# Design review: a minibinder against a putative isochorismatase hydrolase

The target is a putative isochorismatase hydrolase from bacteria.

Target sequence: MDAVLVVDMQQGLFRGGKRHDPEGVTERINLLIDAARRAGRPVLFIQHDGLPGESVEVDTPGWDLLRTLHRLPEDPVIRKTACDAFINTTLEATLAEAGIRSLCICGCCTDFCVDTTVRSAAGRGLGVFVPEDGHTTAHKVYLAAPAIITHHNFVWSELIVPGPGVVVEPAAVLAAKIDASPLA

Starting binder sequence: KPFNSPATKRYRRRKRAIHKGFDEAYDATVDALEAKLGRKLTEEEELAVQQVVSPPFQRMLDEAEEEYRQ

Backbone model:
Amino acid sequence: MDAVLVVDMQQGLFRGGKRHDPEGVTERINLLIDAARRAGRPVLFIQHDGLPGESVEVDTPGWDLLRTLHRLPEDPVIRKTACDAFINTTLEATLAEAGIRSLCICGCCTDFCVDTTVRSAAGRGLGVFVPEDGHTTAHKVYLAAPAIITHHNFVWSELIVPGPGVVVEPAAVLAAKIDASPLA
Amino acid sequence: KPFNSPATKRYRRRKRAIHKGFDEAYDATVDALEAKLGRKLTEEEELAVQQVVSPPFQRMLDEAEEEYRQ
Repeated sequence: MDAVLVVDMQQGLFRGGKRHDPEGVTERINLLIDAARRAGRPVLFIQHDGLPGESVEVDTPGWDLLRTLHRLPEDPVIRKTACDAFINTTLEATLAEAGIRSLCICGCCTDFCVDTTVRSAAGRGLGVFVPEDGHTTAHKVYLAAPAIITHHNFVWSELIVPGPGVVVEPAAVLAAKIDASPLA
Repeated sequence: KPFNSPATKRYRRRKRAIHKGFDEAYDATVDALEAKLGRKLTEEEELAVQQVVSPPFQRMLDEAEEEYRQ
């Protein structure tokens, strides 16, 4: 894992609506951030620019990244307007410039921006690691959040792509792998 | 139906409104229960609330789809 990518962990997604286990997910994301920091690997944040009236509307409190994240001022923040963090952003160029070939992708929400970004990264030939307990979503009318999370973890682990594909493991296991592979 | 027709746009808006209504009802129910209990709900309790709140919104989604197909 060359870097940790934290997707859309923004106040408007957690303050105004119920997400499954928001505190636990945030804690496990911070475990990965801290491991990347110790290993000298970059941490990148994706911040979604919401439209007027949306919970993450630009330049509102809801748009701000969660204050509980272990983010440093020097950590890159890449803004996006689509579910896919690569579309019309600097993410691909940023990864290429830094020589990043694999990502640990975590954040909100499992079935939208996380799913889309995981599939986009894997389709681009990047190695993708997903903490199975490091992403979350809300219950839907027809499907509860724990079932959504479990289903996506399964589908990602089985994703057929030409490149290295997607590895889904507990955040603690991924953090230990990051710690075991520090940059010089 | 055409991808961006007025009918398709109305249908999308209606679905978004139904989902938003569900979110609000679910959140209000959980908030009320947590206030009464003095604790956060368990995962099993959250699932029970989702199951109780869902049916009227699912019916609205089914009706919206049926009207759009006509």

All structures and effects on binding described here come from computation, and none has been measured in the laboratory.

## Helix 1 and the N-terminal loop

Round 1 puts histidine in place of Asp27 on the binder's first helix. The aspartate rests against target Lys18 and hydrogen bonds to its backbone. The variant shows poorer predicted binding than the parent sequence, the best design so far, and is dropped. It cannot be placed reliably on the target, so its contacts are unknown. A small carboxylate probably suits a backbone amide beside a lysine better than a bulkier, mostly neutral ring does.

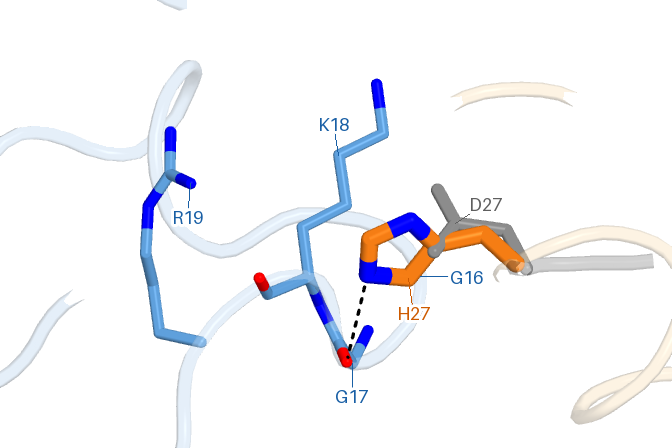
Histidine in place of Asp27, with the old side chain gray, the new one orange and target Gly16, Gly17, Lys18 and Arg19 blue. In every panel, a dashed line is a polar contact in that particular model; a bond that most other predictions lack is treated as absent in the text.

Round 2 tries aspartate in place of Asn4, a binder loop residue with no lasting target contact. Computed binding comes out about equal to that of the parent sequence, which is retained. The aspartate also stays clear of the target, which likely explains why its charge matters little.

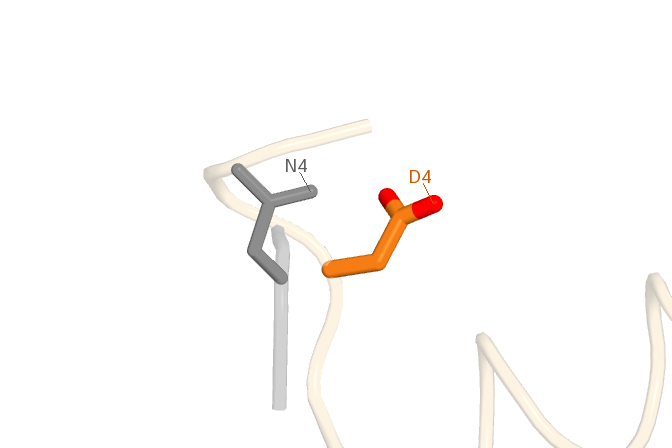
Aspartate in place of Asn4, with no target residue near enough to draw.

## Around target His139 to Ala144

Round 3 places asparagine in place of Gln58, which lies on the binder's second helix against target Val141. The substitution is predicted to make the binder less potent at binding and is not kept. Asn58 still touches Val141 and gains a hydrogen bond to its backbone, while binder Ser54 loses its own. One bond is thus traded for another, and the shorter side chain may fit less comfortably.

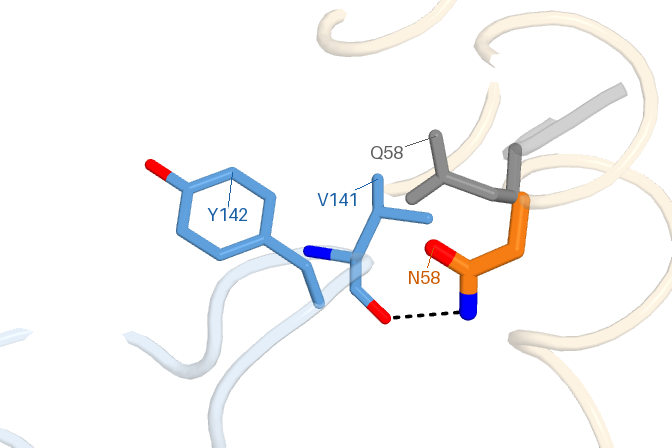
Asparagine in place of Gln58, beside target Val141 and Tyr142.

Round 4 introduces lysine in place of Leu61, another helix 2 residue leaning on target Val141. The variant shows poorer modelled binding, and the parent sequence stands. No dependable bound arrangement emerges. Valine offers a purely hydrocarbon side chain, so a branched, nonpolar leucine is plausibly a better neighbor than a flexible, charged lysine.

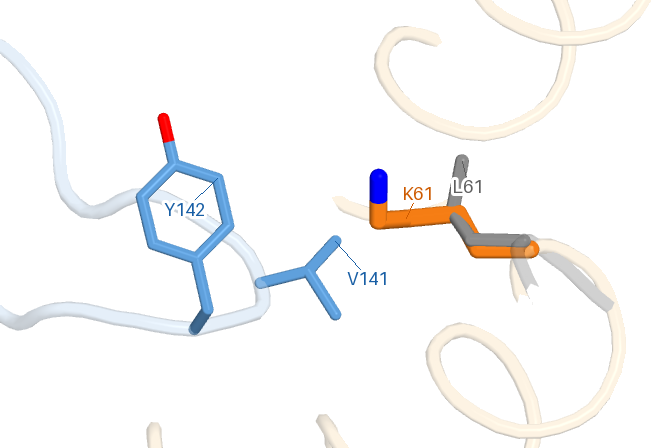
Lysine in place of Leu61, beside target Val141 and Tyr142.

Round 5 tests arginine in place of Phe22, whose ring extends from helix 1 to lie against target His139, Lys140 and Val141. Predicted binding comes out far weaker than for the parent sequence, and the substitution is discarded. The variant's position on the target is uncertain. Losing the ring's fit against this loop is a likely cause, and a positive charge near target Lys140 may add to the cost.

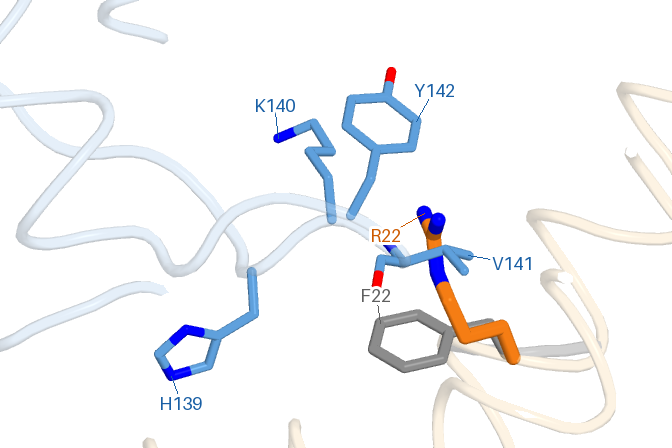
Arginine in place of Phe22, laid onto the earlier design's pose, with target His139, Lys140, Val141 and Tyr142.

Round 6 puts glutamate in place of the same Phe22, again replacing the ring that meets target His139, Lys140 and Val141. This is expected to render the binder far less potent at binding, so phenylalanine stays. Once more the complex cannot be modelled with confidence. Since opposite charges fare alike, the missing aromatic ring seems to matter more than the sign of the charge.

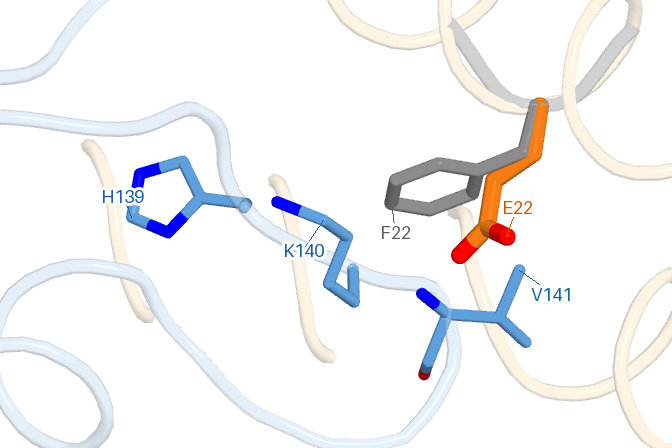
Glutamate in place of Phe22, laid onto the earlier design's pose, with target His139, Lys140 and Val141.

Round 7 brings tryptophan in place of Gln50 on helix 2. The glutamine touches target His139 and hydrogen bonds to the backbone of Lys140 and Val141. The variant shows better predicted binding and becomes the parent sequence.

Trp50 keeps the His139 contact and the Lys140 bond, and also reaches target Leu143 and Ala144. Binder positions 50 and 54 give up their bonds to Val141, while binder Gln58 gains one and touches target Tyr142. The indole probably helps by covering more nonpolar surface while still offering a hydrogen bond donor.

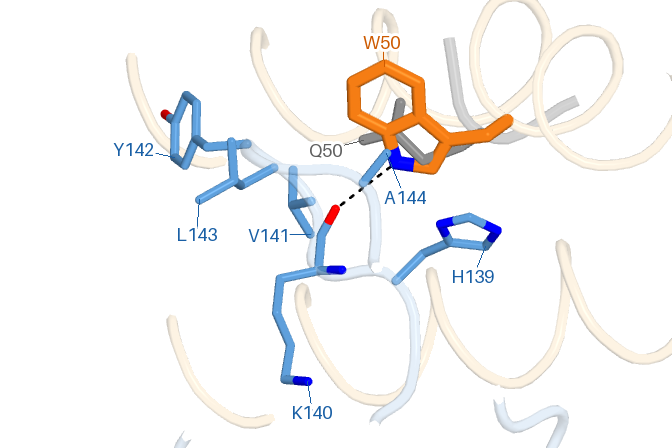
Tryptophan in place of Gln50, along the target loop from His139 to Ala144.

## Both helices against the target loops

Round 8 combines glutamate in place of Asp31 with glycine in place of Glu43. On helix 1, Asp31 forms a salt bridge with target Lys18, and on helix 2, Glu43 sits against target His20. With this pair, computed binding comes out weaker than for the parent sequence, and neither is kept. Glu31 touches Lys18 without the salt bridge, and Gly43 makes no persistent contact. Either loss could be responsible, as could glycine's tendency to loosen a helix.

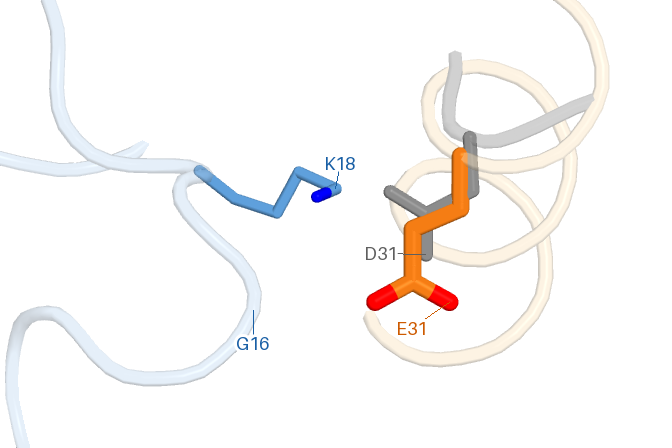
Glutamate in place of Asp31, near target Gly16 and Lys18.

Round 9 tries isoleucine in place of Phe22, the binder's ring against target His139 to Val141. The modelling suggests a binder far less potent at binding than the parent sequence, which remains unchanged. The variant finds no well-defined placement. Isoleucine is hydrophobic and uncharged, so nonpolar character alone appears insufficient here, and the reach and flat face of phenylalanine probably count.

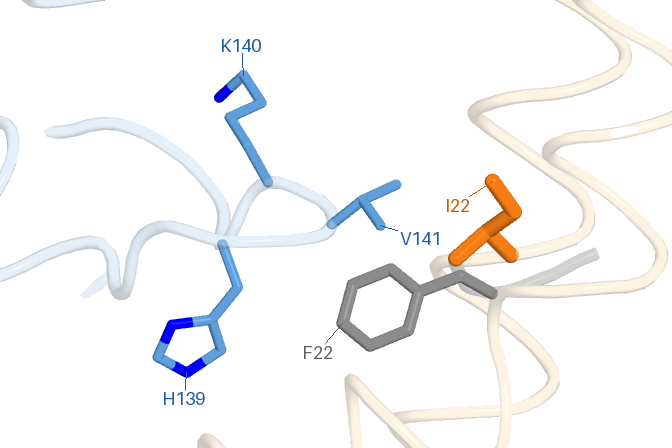
Isoleucine in place of Phe22, beside target His139, Lys140 and Val141.

Round 10 pairs aspartate in place of Asn4 with arginine in place of Ser54. Asn4 has no regular partner on the target, and Ser54, on helix 2, now only grazes target Val141. The double variant shows better predicted binding, and both substitutions pass into the parent sequence.

Arg54 lies against Val141 and hydrogen bonds to its backbone, although binder Gln58 loses its own bond there and its contact with target Tyr142. Asp4 still engages nothing and was neutral alone in round 2. That points to the long, hydrogen-donating arginine as the likelier contributor, though it is not tested by itself.

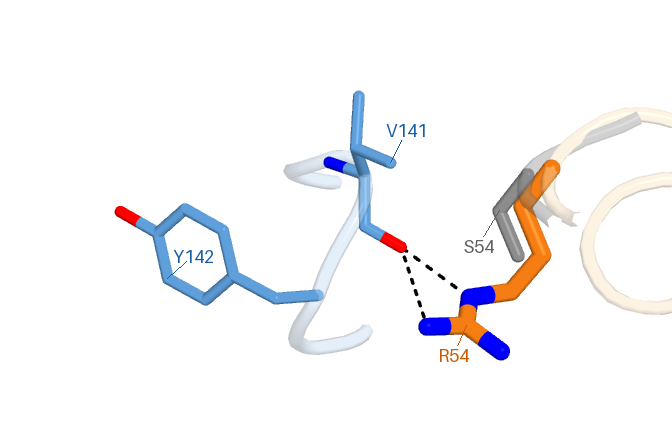
Arginine in place of Ser54, beside target Val141 and Tyr142.

## Around target Gly17 to Glu23

Round 11 sets asparagine in place of Lys40 and tyrosine in place of Glu43. Lys40, in the loop between the binder's helices, forms a salt bridge with target Glu23, while Glu43 meets target His20. Modelled binding comes out weaker than for the parent sequence, and the pair is dropped. Tyr43 rests on target His20 and Pro146, but Asn40 hardly reaches Glu23. The broken charge pair may outweigh anything the ring adds, though the two effects cannot be separated.

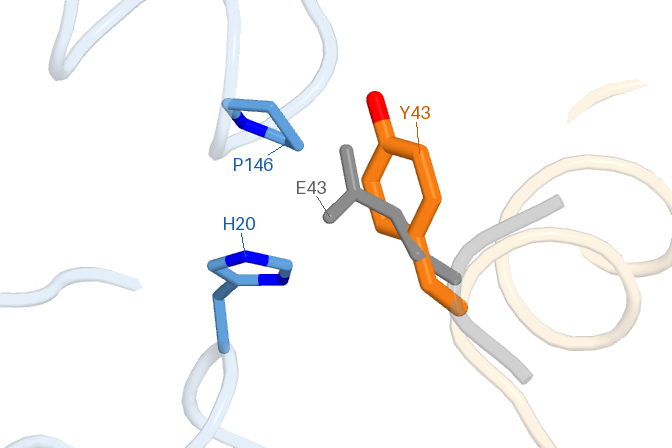
Tyrosine in place of Glu43, beside target His20 and Pro146.

Round 12 uses isoleucine in place of Val30 and glutamine in place of Glu46. Val30, on helix 1, sits against target Lys18, and Glu46, on helix 2, just brushes target His20. Together they are predicted to leave the binder far less potent at binding, and neither goes forward.

Ile30 makes only a glancing contact with target Gly17, and Gln46 has no stable partner. Binder Asp27 also loses its backbone hydrogen bond to Lys18, and binder Asp31 its salt bridge. The weakened hold on Lys18 likely explains the drop. Crowding by the larger isoleucine is a possible trigger, but a role for Gln46 cannot be excluded.

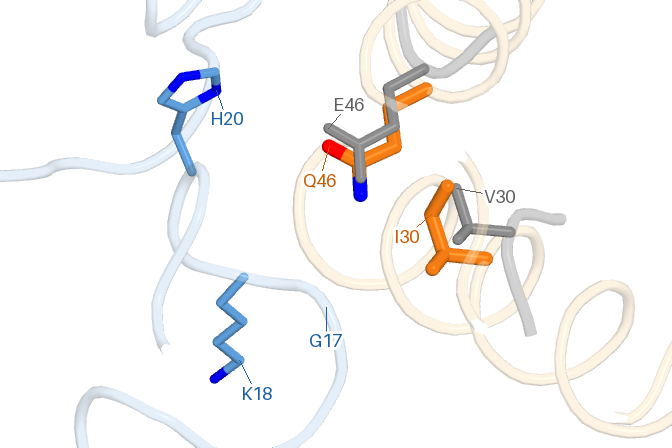
Isoleucine in place of Val30 and glutamine in place of Glu46, with target Gly17, Lys18 and His20.

## Along helix 1

Round 13 puts glutamine in place of binder His19, which lies against target Val141 and Tyr142. The variant shows better computed binding and takes over as the parent sequence. Gln19 hydrogen bonds to the backbone of target His139 and Val141 and touches Lys140. Meanwhile, binder Phe22 loses contact with Lys140, and binder Arg54 no longer presses on Val141. A flexible amide can both donate and accept hydrogen bonds, which probably suits this loop's backbone well enough to repay the lost packing.

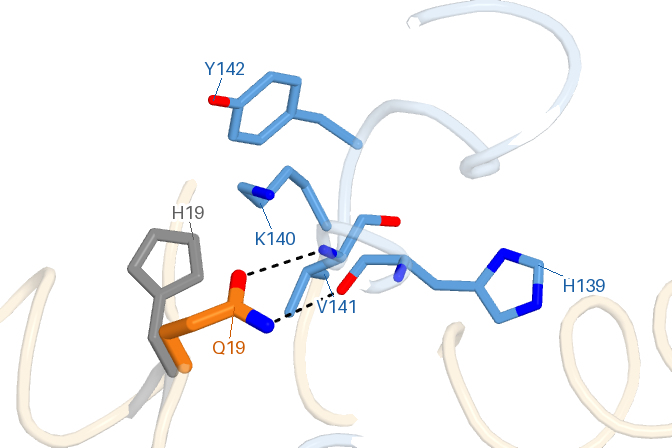
Glutamine in place of His19, beside target His139, Lys140, Val141 and Tyr142.

Round 14 combines methionine in place of Phe22 with phenylalanine in place of Asp27. In the parent sequence, Phe22 meets target His139 and Val141, while Asp27 touches target Gly17 and Lys18 and bonds to the backbone of both. Predicted binding comes out far weaker, and the pair is discarded.

Met22 contacts His139, Lys140 and Val141, and Phe27 lies on Gly17 and Lys18, but its ring cannot supply the hydrogen bonds. Binder Val30 and Asp31 lose their packing and salt bridge with Lys18 as well. Both positions were sensitive when changed singly, so either substitution may contribute.

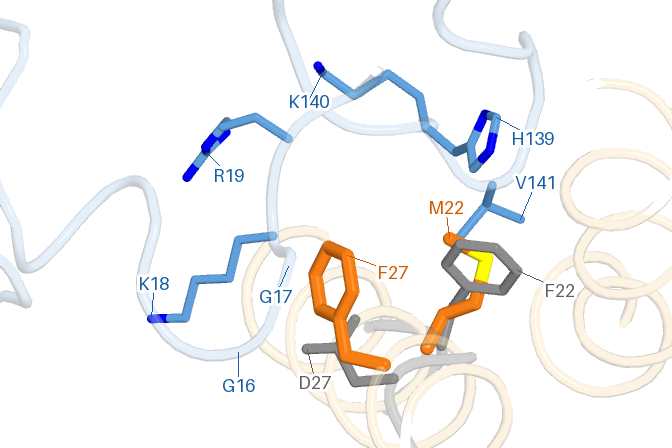
Methionine in place of Phe22 and phenylalanine in place of Asp27, with target Gly16 to Arg19 and His139 to Val141.

Round 15 tests aspartate in place of Tyr26, which rests against target His139 and hydrogen bonds to it. The binder is expected to be about as potent at binding as the parent sequence, and tyrosine is retained. Asp26 keeps only a faint contact with His139. The contacts do not explain why losing both the ring and its bond costs so little.

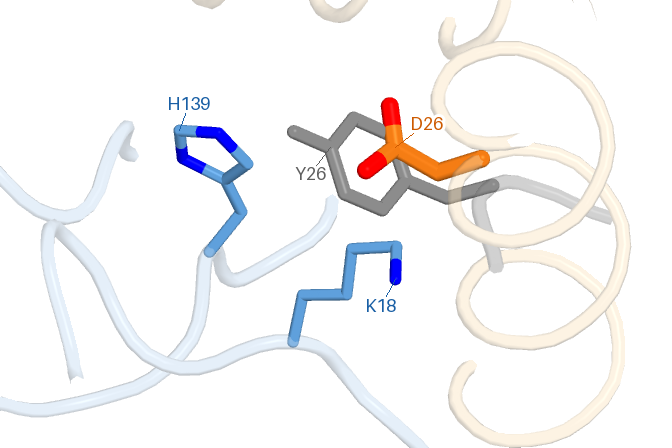
Aspartate in place of Tyr26, near target Lys18 and His139.

Round 16 introduces glutamate in place of Ala32, a helix 1 residue with no sustained target contact. The variant shows better predicted binding and is adopted as the parent sequence. Glu32 does not engage the target either, although binder Arg54 regains its packing against target Val141. Any benefit is presumably indirect, perhaps through overall charge or a small shift of the helices, and no local contact accounts for it.

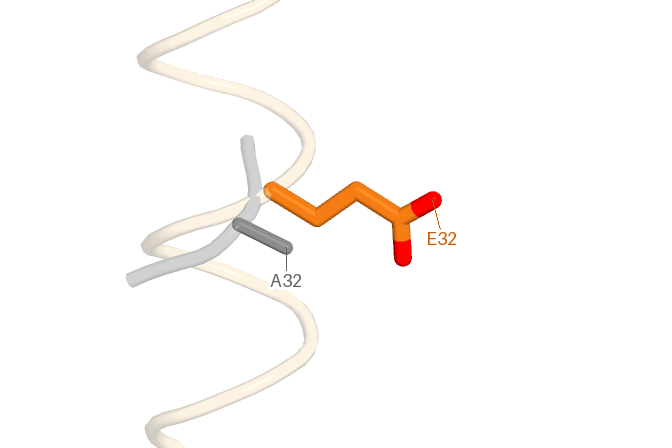
Glutamate in place of Ala32, with no target residue near enough to draw.

## Beside target Pro146 and His139

Round 17 tries glutamine in place of Leu47, which extends from helix 2 onto target Pro146. Computed binding comes out about equal to that of the parent sequence, so leucine stays. Gln47 leaves Pro146 and only skims target Ala144, suggesting that this hydrophobic contact contributes relatively little.

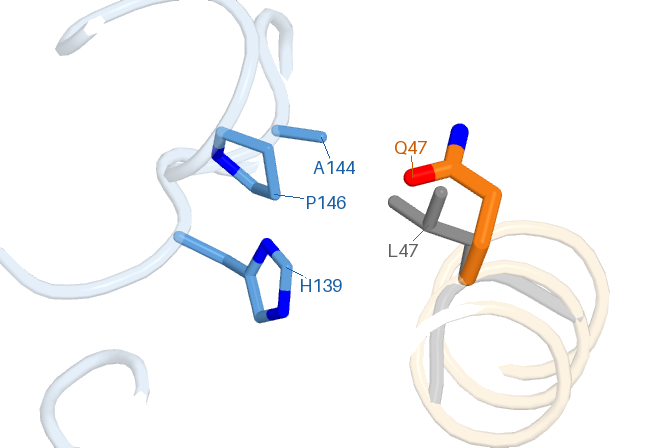
Glutamine in place of Leu47, near target His139, Ala144 and Pro146.

Round 18 puts glutamine in place of Tyr26, which in the current parent sequence touches target Lys18 and His139 and hydrogen bonds to the latter. The substitution is predicted to render the binder less potent at binding and is not kept. Gln26 scarcely reaches His139, and binder Glu43 loses contact with target Pro146.

Ring loss alone is an incomplete explanation, because aspartate was tolerated here. A negative charge near Lys18 may compensate where a neutral amide cannot, but no such salt bridge is seen, and the two rounds start from different parent sequences.

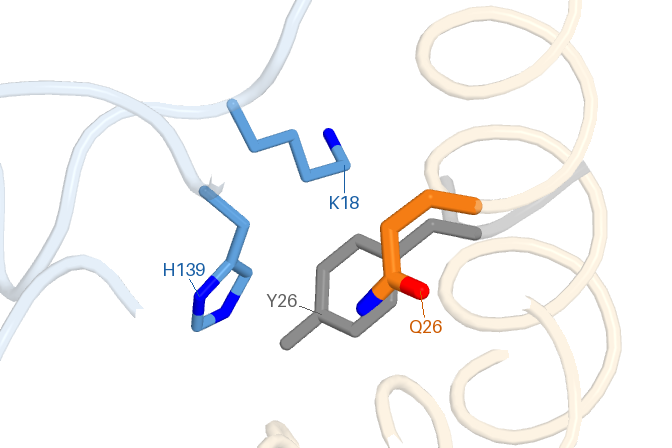
Glutamine in place of Tyr26, near target Lys18 and His139.

## The whole interface

The best design is the one from round 16, with far better predicted binding than the starting binder and a confidently modelled interface. It carries aspartate in place of Asn4, glutamine in place of His19, glutamate in place of Ala32, tryptophan in place of Gln50 and arginine in place of Ser54.

Final binder sequence: KPFDSPATKRYRRRKRAIQKGFDEAYDATVDELEAKLGRKLTEEEELAVWQVVRPPFQRMLDEAEEEYRQ

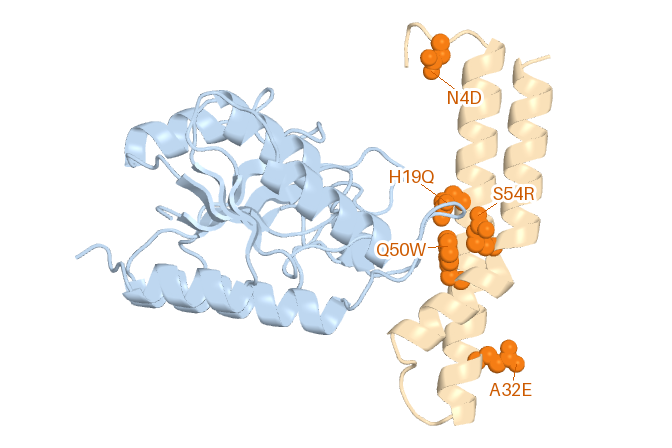
The whole final complex, with the target pale blue, the binder pale orange and the side chains that differ from the start as orange spheres.

Along the target loop from His139 to Ala144, the predictions favor aromatic packing combined with hydrogen bonds to the backbone. On the binder, that means phenylalanine at 22, tryptophan at 50, glutamine at 19 and probably arginine at 54. Binder Phe57, Gln58 and Leu61 complete the surroundings of target Val141, though Phe57 is untested.

At target Gly17 and Lys18, the predictions favor compact side chains on the binder: Asp27 for backbone hydrogen bonds, Val30 for packing and Asp31 for the salt bridge. Binder Lys40 and Glu43 also seem worth keeping, opposite target Glu23 and His20 respectively. Apart from Asp27, the evidence for these positions comes from paired substitutions. Binder position 47 tolerates glutamine, position 26 tolerates aspartate but not glutamine, and glutamate is favored at 32 without touching the target.

The predictions argue most strongly against replacing binder Phe22, whether with a charged or an aliphatic side chain, and against changes that loosen the hold on target Lys18. They also disfavor shortening binder Gln58 to asparagine and putting lysine at position 61, where a nonpolar partner for target Val141 appears to be preferred.